The target was the DUF721 domain-containing protein from Thermoflexibacter ruber.

Target sequence: MRQSEVSSLGEAIDAYLKAYRLKDRYQEAGIVVSWTELMGAPIARYTQRIFIKNKTLFVEISSAPLKNELLMSKNQIIKILNQNAGGNLVEEVIFL

Starting nanobody, numbered sequentially along the chain: QVQLVESGGGLVQAGGSLRLSCAASGSSFSINIWGWYRQAPGKQRDFLAVILSKGDTDYADSVKGRFTISRDNAKNTAYLQMNSLKVEDTAVYYCAAVLLSGGYGEYWGQGTQVTVSS

This is the structural model for those sequences.
């Protein structure tokens, strides 16, 4: 009885971990898509690359004046991205 | 709720000038970034010009030297001065606004028609 419970529990744990990894990837992709949607066309035009790693969002901006504009609003941008994501998925934003 | 209203469009002869206006209402905060775009029938919406909160500007190559974007923060209004107009400038012109503080958002006007006759 206990050995069959352990085998069944092991299979359930494996399925849970696969589902957790997939959910995590969806949340990261959601943040990237949210940048272009939330910041709008005037900002998206100058956005070259977006990626997230370890709760840090990296955004390459090809316009130096726009990069400075966004830096002045960094804390508000983090708040908006996290509110839209429904969680605390971004702790820092770095403009490249 | 922020609303943008374009005005100043119309019919003009080639070589002429028009000044478009875009006024924002419903926000107690100044717009951070203004942009102008246009769309001719059957084509995608094209970027024309952008102006940042500190006055930095950028233009599409096709209008550089002919069009000038400006802003009046006291009136929460952006302008597009269009000189040396060509028939190919015929389109619906849209303003866009990005608010980064207070009531964050991206907003678009309903558009104003500009028709340049030969």
């Amino acid at each position: 009885m206990r050995q069959s419970e352990v085998s069944s529990l092991g299979e359930a744990i494996d399925a849970y971990l696969k589902a957790y990894r997939l959910k995590d990837r969806y949340q990261e992709a959601g943040i990237v898509v949210s940048w272009t949607e939330l910041m709008g066309a005037p900002i998206a035009r100058y956005t070259q690359r977006i990626f997230i790693k370890n709760k840090t969002l990296f955004v390459e901006i090809s316009s130096a004046p726009l990069k400075n504009e966004l830096l002045m609003s960094k804390n508000q941008i983090i708040k908006i991205l996290n509110q839209n994501a429904g969680g605390n998925l971004v702790e820092e934003v770095i403009f490249l | 709720q922020v609303q943008l209203v374009e005005s100043g469009g119309g019919l003009v002869q080639a070589g002429g000038s028009l000044r478009l206006s875009c006024a924002a209402s419903g926000s107690s905060f100044s717009i951070n970034i203004w942009g102008w775009y246009r769309q001719a029938p059957g084509k995608q919406r094209d970027f024309l010009a952008v102006i940042l909160s500190k006055g930095d500007t950028d233009y599409a190559d096709s209008v550089k030297g002919r069009f000038t974007i400006s802003r009046d923060n006291a009136k929460n209004t952006a302008y597009l001065q269009m000189n040396s107009l060509k028939v190919e400038d015929t389109a619906v012109y849209y303003c866009a606004a990005v608010l980064l503080s207070g009531g964050y958002g991206e907003y678009w006007g309903q558009g104003t028609q500009v028709t340049v006759s030969s």

Nothing was tested at the bench, so every structure and every change in binding below is a computed prediction.

The first design made two mutations in the nanobody's CDR3, L100E and Y104W. Leu100 had rested against the target's Ser73, while Tyr104 had contacted target residues Leu38, Met39 and Ile80 and hydrogen-bonded to the backbone of the first two. Predicted affinity was far lower, and no reliable binding pose emerged. Placing a charge near a greasy surface may have been costly, as may losing the tyrosine hydroxyl, but the two effects could not be separated.

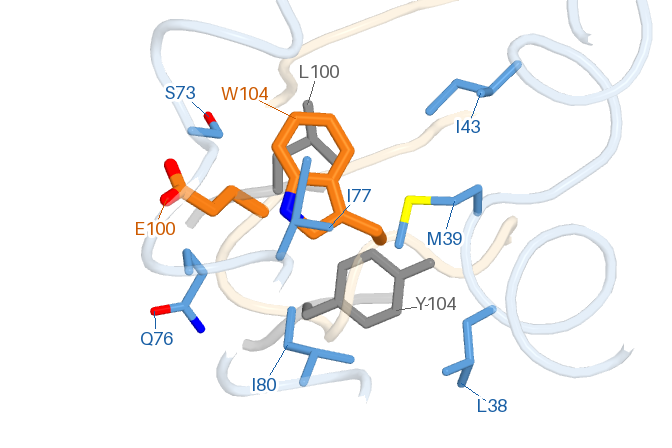
L100E and Y104W laid onto the earlier pose near target Leu38, Met39, Ser73 and Ile80, with old side chains gray, new ones orange and target residues blue. Only one of the repeated predictions is pictured each time, with dashes for its possible hydrogen bonds; the discussion ignores those that don't recur across predictions.

Next came D58Y in CDR2, with A96I and V98M in CDR3. Asp58 had leaned on and hydrogen-bonded to the target's Tyr46. Val98 had sat against target Pro42, which Ala96 only grazed. The combination was computed to be strongly unfavorable, again without a trustworthy pose. Every new side chain was larger, so crowding was one possible cause and the loss of the aspartate another.

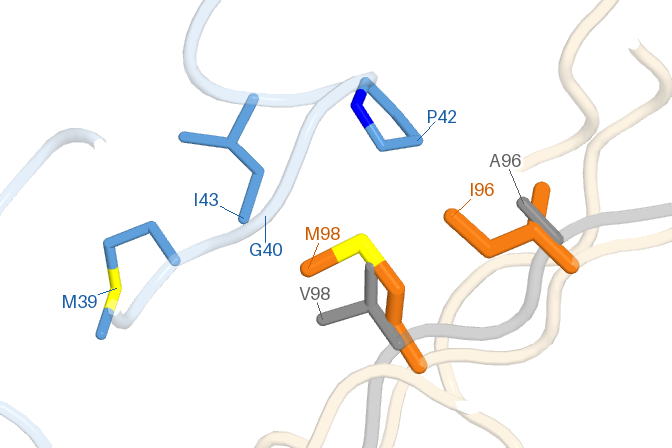
V98M and A96I beside target Met39, Pro42 and Ile43.

W34Y and L100F were then tried together. Trp34, in CDR1, had no lasting contact with the target, and Leu100 lay against target Ser73. Computed binding went up, and this design became the template. Tyr34 also stayed off the target, but Phe100 reached beyond Ser73 to the target's Met39, Ile43, Leu70 and Ile77. Elsewhere, nanobody Asn32 gained a hydrogen bond to target Glu69 and nanobody Ile33 met target Pro42, while the nanobody's Tyr104 and Trp108 lost contact with target Met39 and Ala41, respectively. Burying a phenyl ring in a hydrophobic pocket was the likeliest source of the gain, although neither mutation was tested alone.

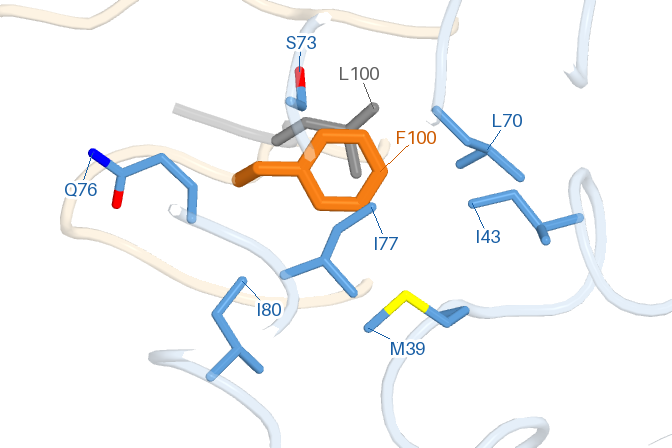
L100F among target Met39, Ile43, Leu70, Ser73 and Ile77.

D58E added one methylene to the CDR2 aspartate that hydrogen-bonded to the target's Tyr46. The result was expected to be a weaker binder. Glu58 still touched the tyrosine, but the hydrogen bond was gone. Since the charge was unchanged, the shorter side chain probably mattered because it held the carboxylate at a suitable distance.

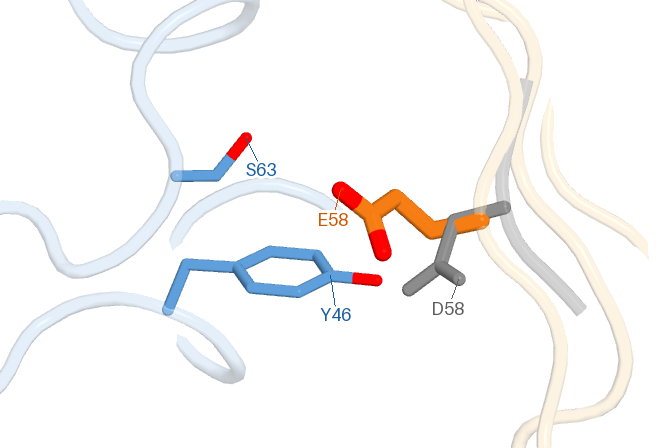
D58E next to target Tyr46 and Ser63.

In CDR3, A96W put a large ring in place of a methyl group that had just reached target Pro42. The mutation was predicted to be deleterious. Trp96 did contact the target's Pro42 and Ile43, and the nanobody's Tyr37 also gained contact with that proline. However, nanobody Ile33 and Val98 both lost it, and the bond from nanobody Asn32 to target Glu69 disappeared. The tryptophan seemed to displace its neighbors from a surface they already covered.

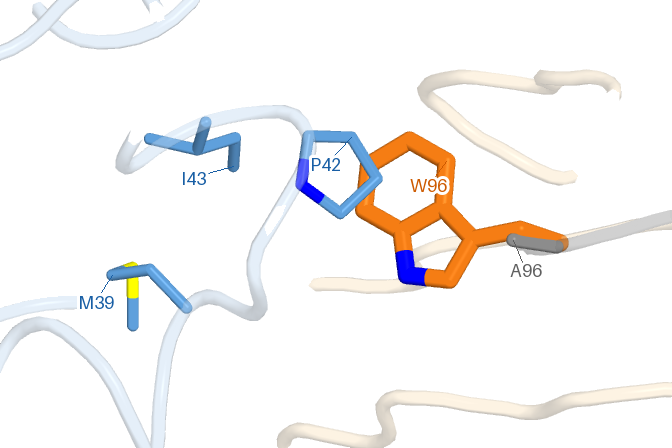
A96W with target Met39, Pro42 and Ile43.

F100W enlarged the CDR3 ring that sat among the target's Met39, Ile43, Leu70, Ser73 and Ile77. Predicted affinity was lower than the template's. Trp100 kept Ile43, Leu70 and Ser73, touched target Glu69, and formed hydrogen bonds to target Ser73 and, through its own backbone, Gln76. But it gave up Met39 and Ile77, suggesting that the new polar contacts did not make up for a poorer hydrophobic fit.

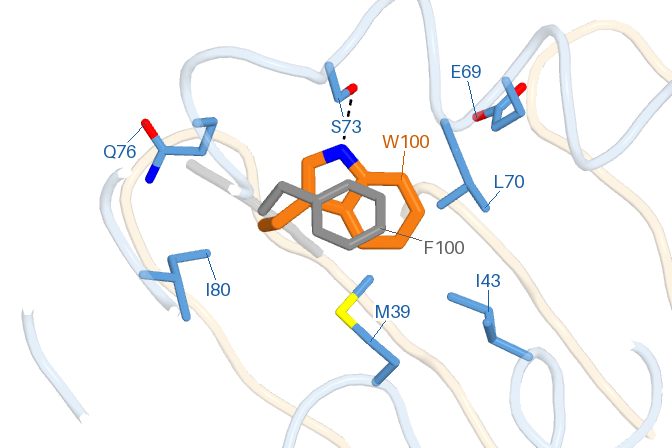
F100W amid target Met39, Ile43, Glu69, Leu70, Ser73 and Gln76.

V98G removed the CDR3 side chain that lay against target Pro42. Computed binding went down sharply. Gly98 only brushed the target's Met39. Nanobody Ala96 moved onto Pro42, Phe100 picked up target Leu66 and Glu69, and Asn32 lost its bond to that glutamate. Glycine probably left a gap and loosened the loop, which this resettling could not offset.

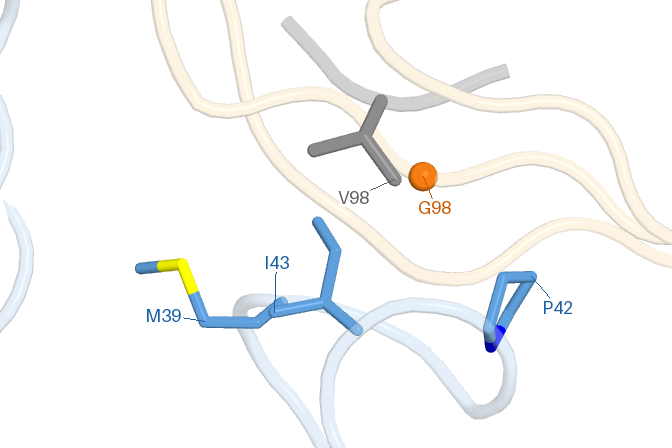
V98G near target Met39, Pro42 and Ile43.

Another design paired A96W with Y104L. In the template, Ala96 skimmed the target's Pro42 and Tyr104 rested on its Ile80. The pair was computed to be unfavorable. Leu104 found no steady contact, and Trp96 settled on Pro42, as did nanobody Tyr37. The nanobody's Asn32, Ile33 and Val50 lost their links to target Glu69, Pro42 and Tyr46, respectively. A96W had already been unfavorable alone, so little could be concluded about the leucine.

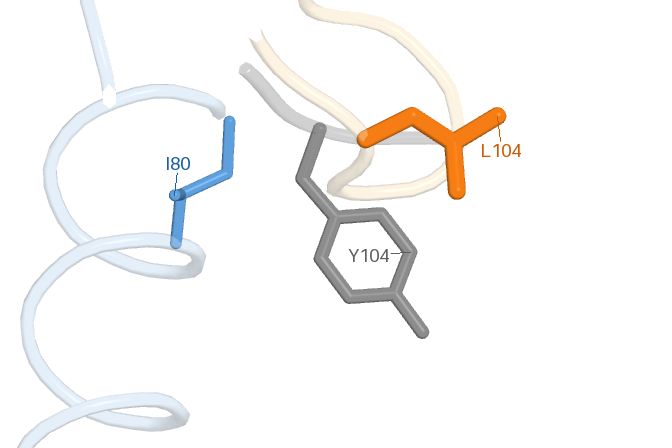
Y104L beside target Ile80.

D56Y and V98A changed a CDR2 residue touching target Pro65 and the CDR3 valine touching target Pro42. This design was expected to bind more weakly than the template. Tyr56 stayed on Pro65, but Ala98 made only glancing contact with the target's Met39 and Ile43. Nanobody Gly105 gained a backbone hydrogen bond with target Leu38, and nanobody Glu106 and Trp108 closed in on target Ala41, while Asp58 no longer pressed against target Tyr46. The outcome fitted the idea that position 98 needed some bulk, though the tyrosine may have contributed.

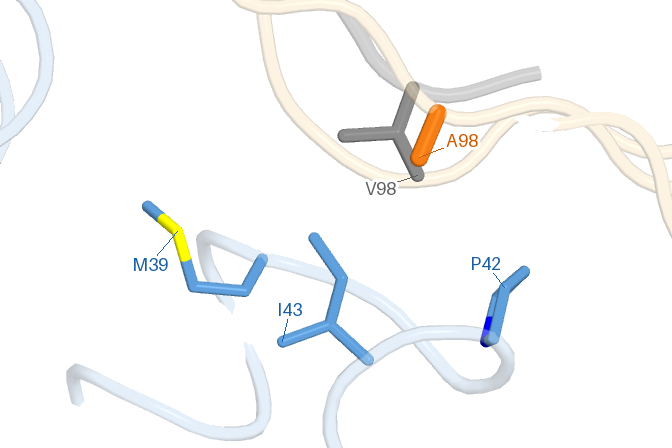
V98A with target Met39, Pro42 and Ile43.

The next mutations were I33K in CDR1 and E106V in CDR3. Ile33 had covered the target's Pro42 and Ile43, and Glu106 had lain against target Gly40 while hydrogen-bonding to the backbone of Ala41. Together they were predicted to be severely deleterious, and the nanobody could not be placed with confidence. Either might have been responsible, since lysine brought a charge to a nonpolar patch and valine's side chain cannot accept a hydrogen bond.

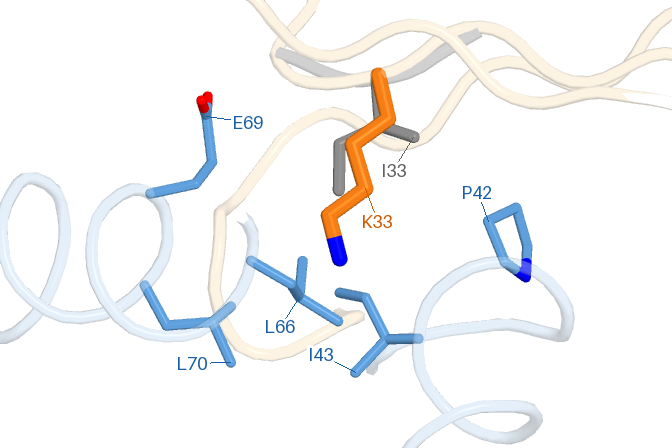
I33K laid onto the earlier pose, near target Pro42, Ile43, Leu66, Glu69 and Leu70.

Y104R replaced the CDR3 tyrosine resting on target Ile80 with a flexible, positively charged residue. Predicted affinity was higher, and the mutation was carried forward into a new template. Arg104 touched the target's Leu38 and Ile80 only lightly. Nanobody Trp108 regained target Ala41, while Asn32 and Ile33 let go of target Glu69 and Pro42, respectively. These contacts did not explain the improvement, though arginine may simply have suited a position at the rim of the interface.

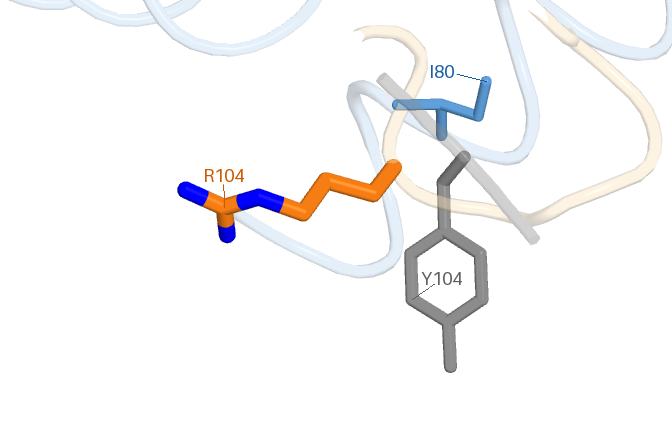
Y104R alongside target Ile80.

One residue away, G103S added a small polar side chain where glycine had faintly touched target Ile80. It was predicted to be neutral, and the template was retained. Ser103 brushed the target's Leu38, Ile80 and Gln83, and the hydrogen bond between nanobody Asn32 and target Glu69 returned, with no evident benefit.

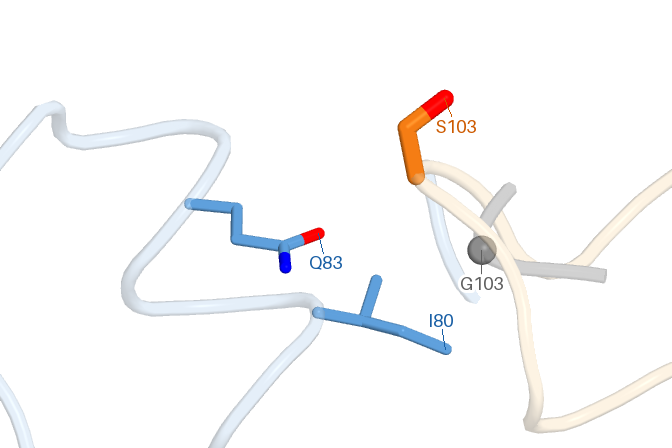
G103S near target Ile80 and Gln83.

G103A gave the same glycine, at the edge of target Ile80, a methyl group. Computed binding was essentially unchanged, so the template stayed as it was. Ala103 grazed the same target residues as serine had, and nanobody Trp108 slipped off target Ala41. Position 103 appeared too peripheral for small side chains to matter much.

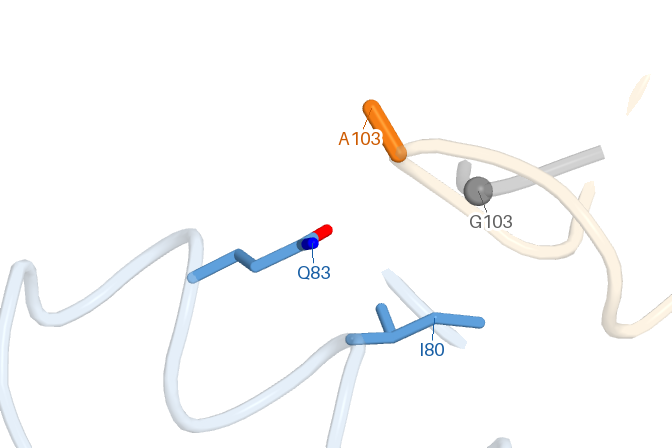
G103A near target Ile80 and Gln83.

A triple CDR3 design combined V98I, G103A and G105F. Val98 had contacted target Pro42, Gly103 had skimmed target Ile80, and Gly105 had just reached target Leu38 and Met39. It was expected to be a stronger binder, and all three mutations entered the template. Ile98 spanned the target's Pro42 and Ile43, while Phe105 spread across its Met39, Gln76, Ile77 and Ile80. Ala103 still made little contact, and nanobody Phe100 gave up some contact with Ile80. Because G103A had been neutral alone, the added hydrophobic burial at 98, 105 or both was the probable reason.

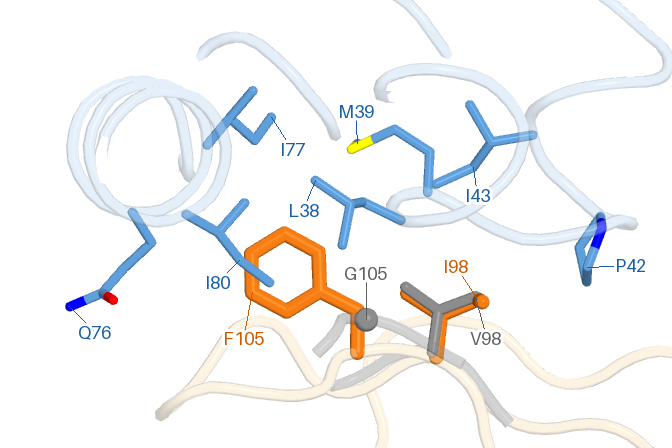
G105F and V98I with target Met39, Pro42, Ile43, Gln76, Ile77 and Ile80.

In CDR2, S53E, D56Y and D58M were introduced at once. Ser53 had hydrogen-bonded to target Glu69 through both its side chain and its backbone, Asp56 had touched target Pro65, and Asp58 had bonded to target Tyr46. Predicted affinity was much lower, with no dependable pose. Glu53 would have faced another negative charge, and Met58 was a poor substitute for a hydrogen-bonding carboxylate, but no single mutation could be blamed.

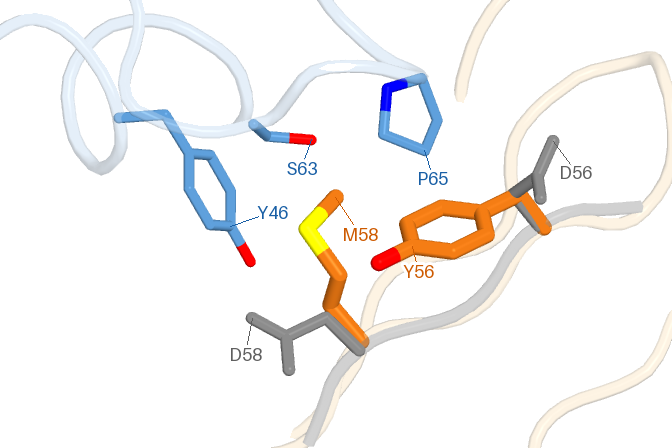
D58M and D56Y laid onto the earlier pose, by target Tyr46, Ser63 and Pro65.

F100Y added a hydroxyl to the CDR3 ring nestled among target Met39, Ile43, Leu70, Ser73 and Ile77. This was computed to be highly unfavorable. Tyr100 kept Ile43, Leu70 and Ser73 but, like tryptophan, lost Met39 and Ile77, and it gained no hydrogen bond. The pocket probably offered neither room nor a partner for a buried polar group.

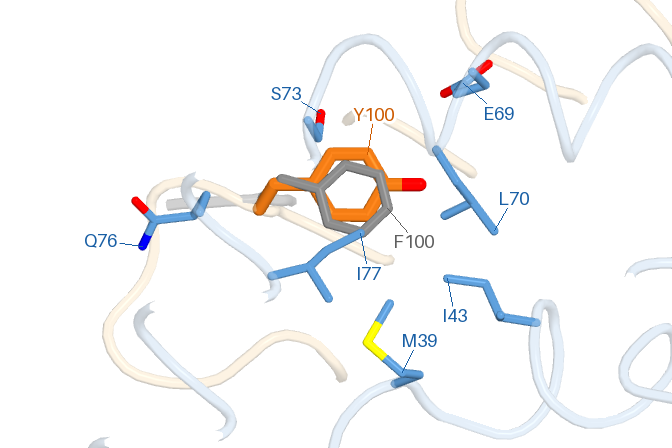
F100Y among target Met39, Ile43, Leu70, Ser73 and Ile77.

The best design overall carried W34Y, V98I, L100F, G103A, Y104R and G105F. It had a confidently modelled interface and was expected to be a far stronger binder than the starting nanobody.

Final sequence: QVQLVESGGGLVQAGGSLRLSCAASGSSFSINIYGWYRQAPGKQRDFLAVILSKGDTDYADSVKGRFTISRDNAKNTAYLQMNSLKVEDTAVYYCAAILFSGARFEYWGQGTQVTVSS

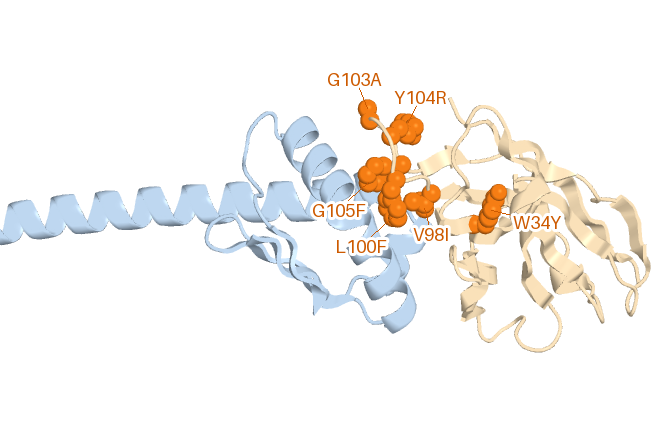
The final complex, with the target pale blue, the nanobody pale orange and side chains that differ from the start shown as orange spheres.

For this target, the predictions favored a CDR3 that closely fitted the hydrophobic helical surface formed by Met39, Pro42, Ile43, Leu70, Ile77 and Ile80. That meant phenylalanine at nanobody position 100 and a branched aliphatic residue at 98, with a second phenylalanine at 105 in the best design. The rim tolerated small residues at 103 and preferred arginine to tyrosine at 104.

The predictions also favored keeping the surrounding contacts: nanobody Asp58 with target Tyr46, Ser53 with target Glu69, Glu106 with the target's Ala41 backbone, and Ile33 with target Ile43, although only Asp58 was probed alone. The nanobody's Tyr37, Phe47, Val50 and Leu52 were never varied, and lay against the target's Ala41, Arg45, Tyr46 and Pro65, respectively.

The changes to avoid, according to the predictions, were tyrosine or tryptophan at 100, added bulk at 96, a smaller residue at 98, a longer one at 58 and, more tentatively, charges at 33 or 100.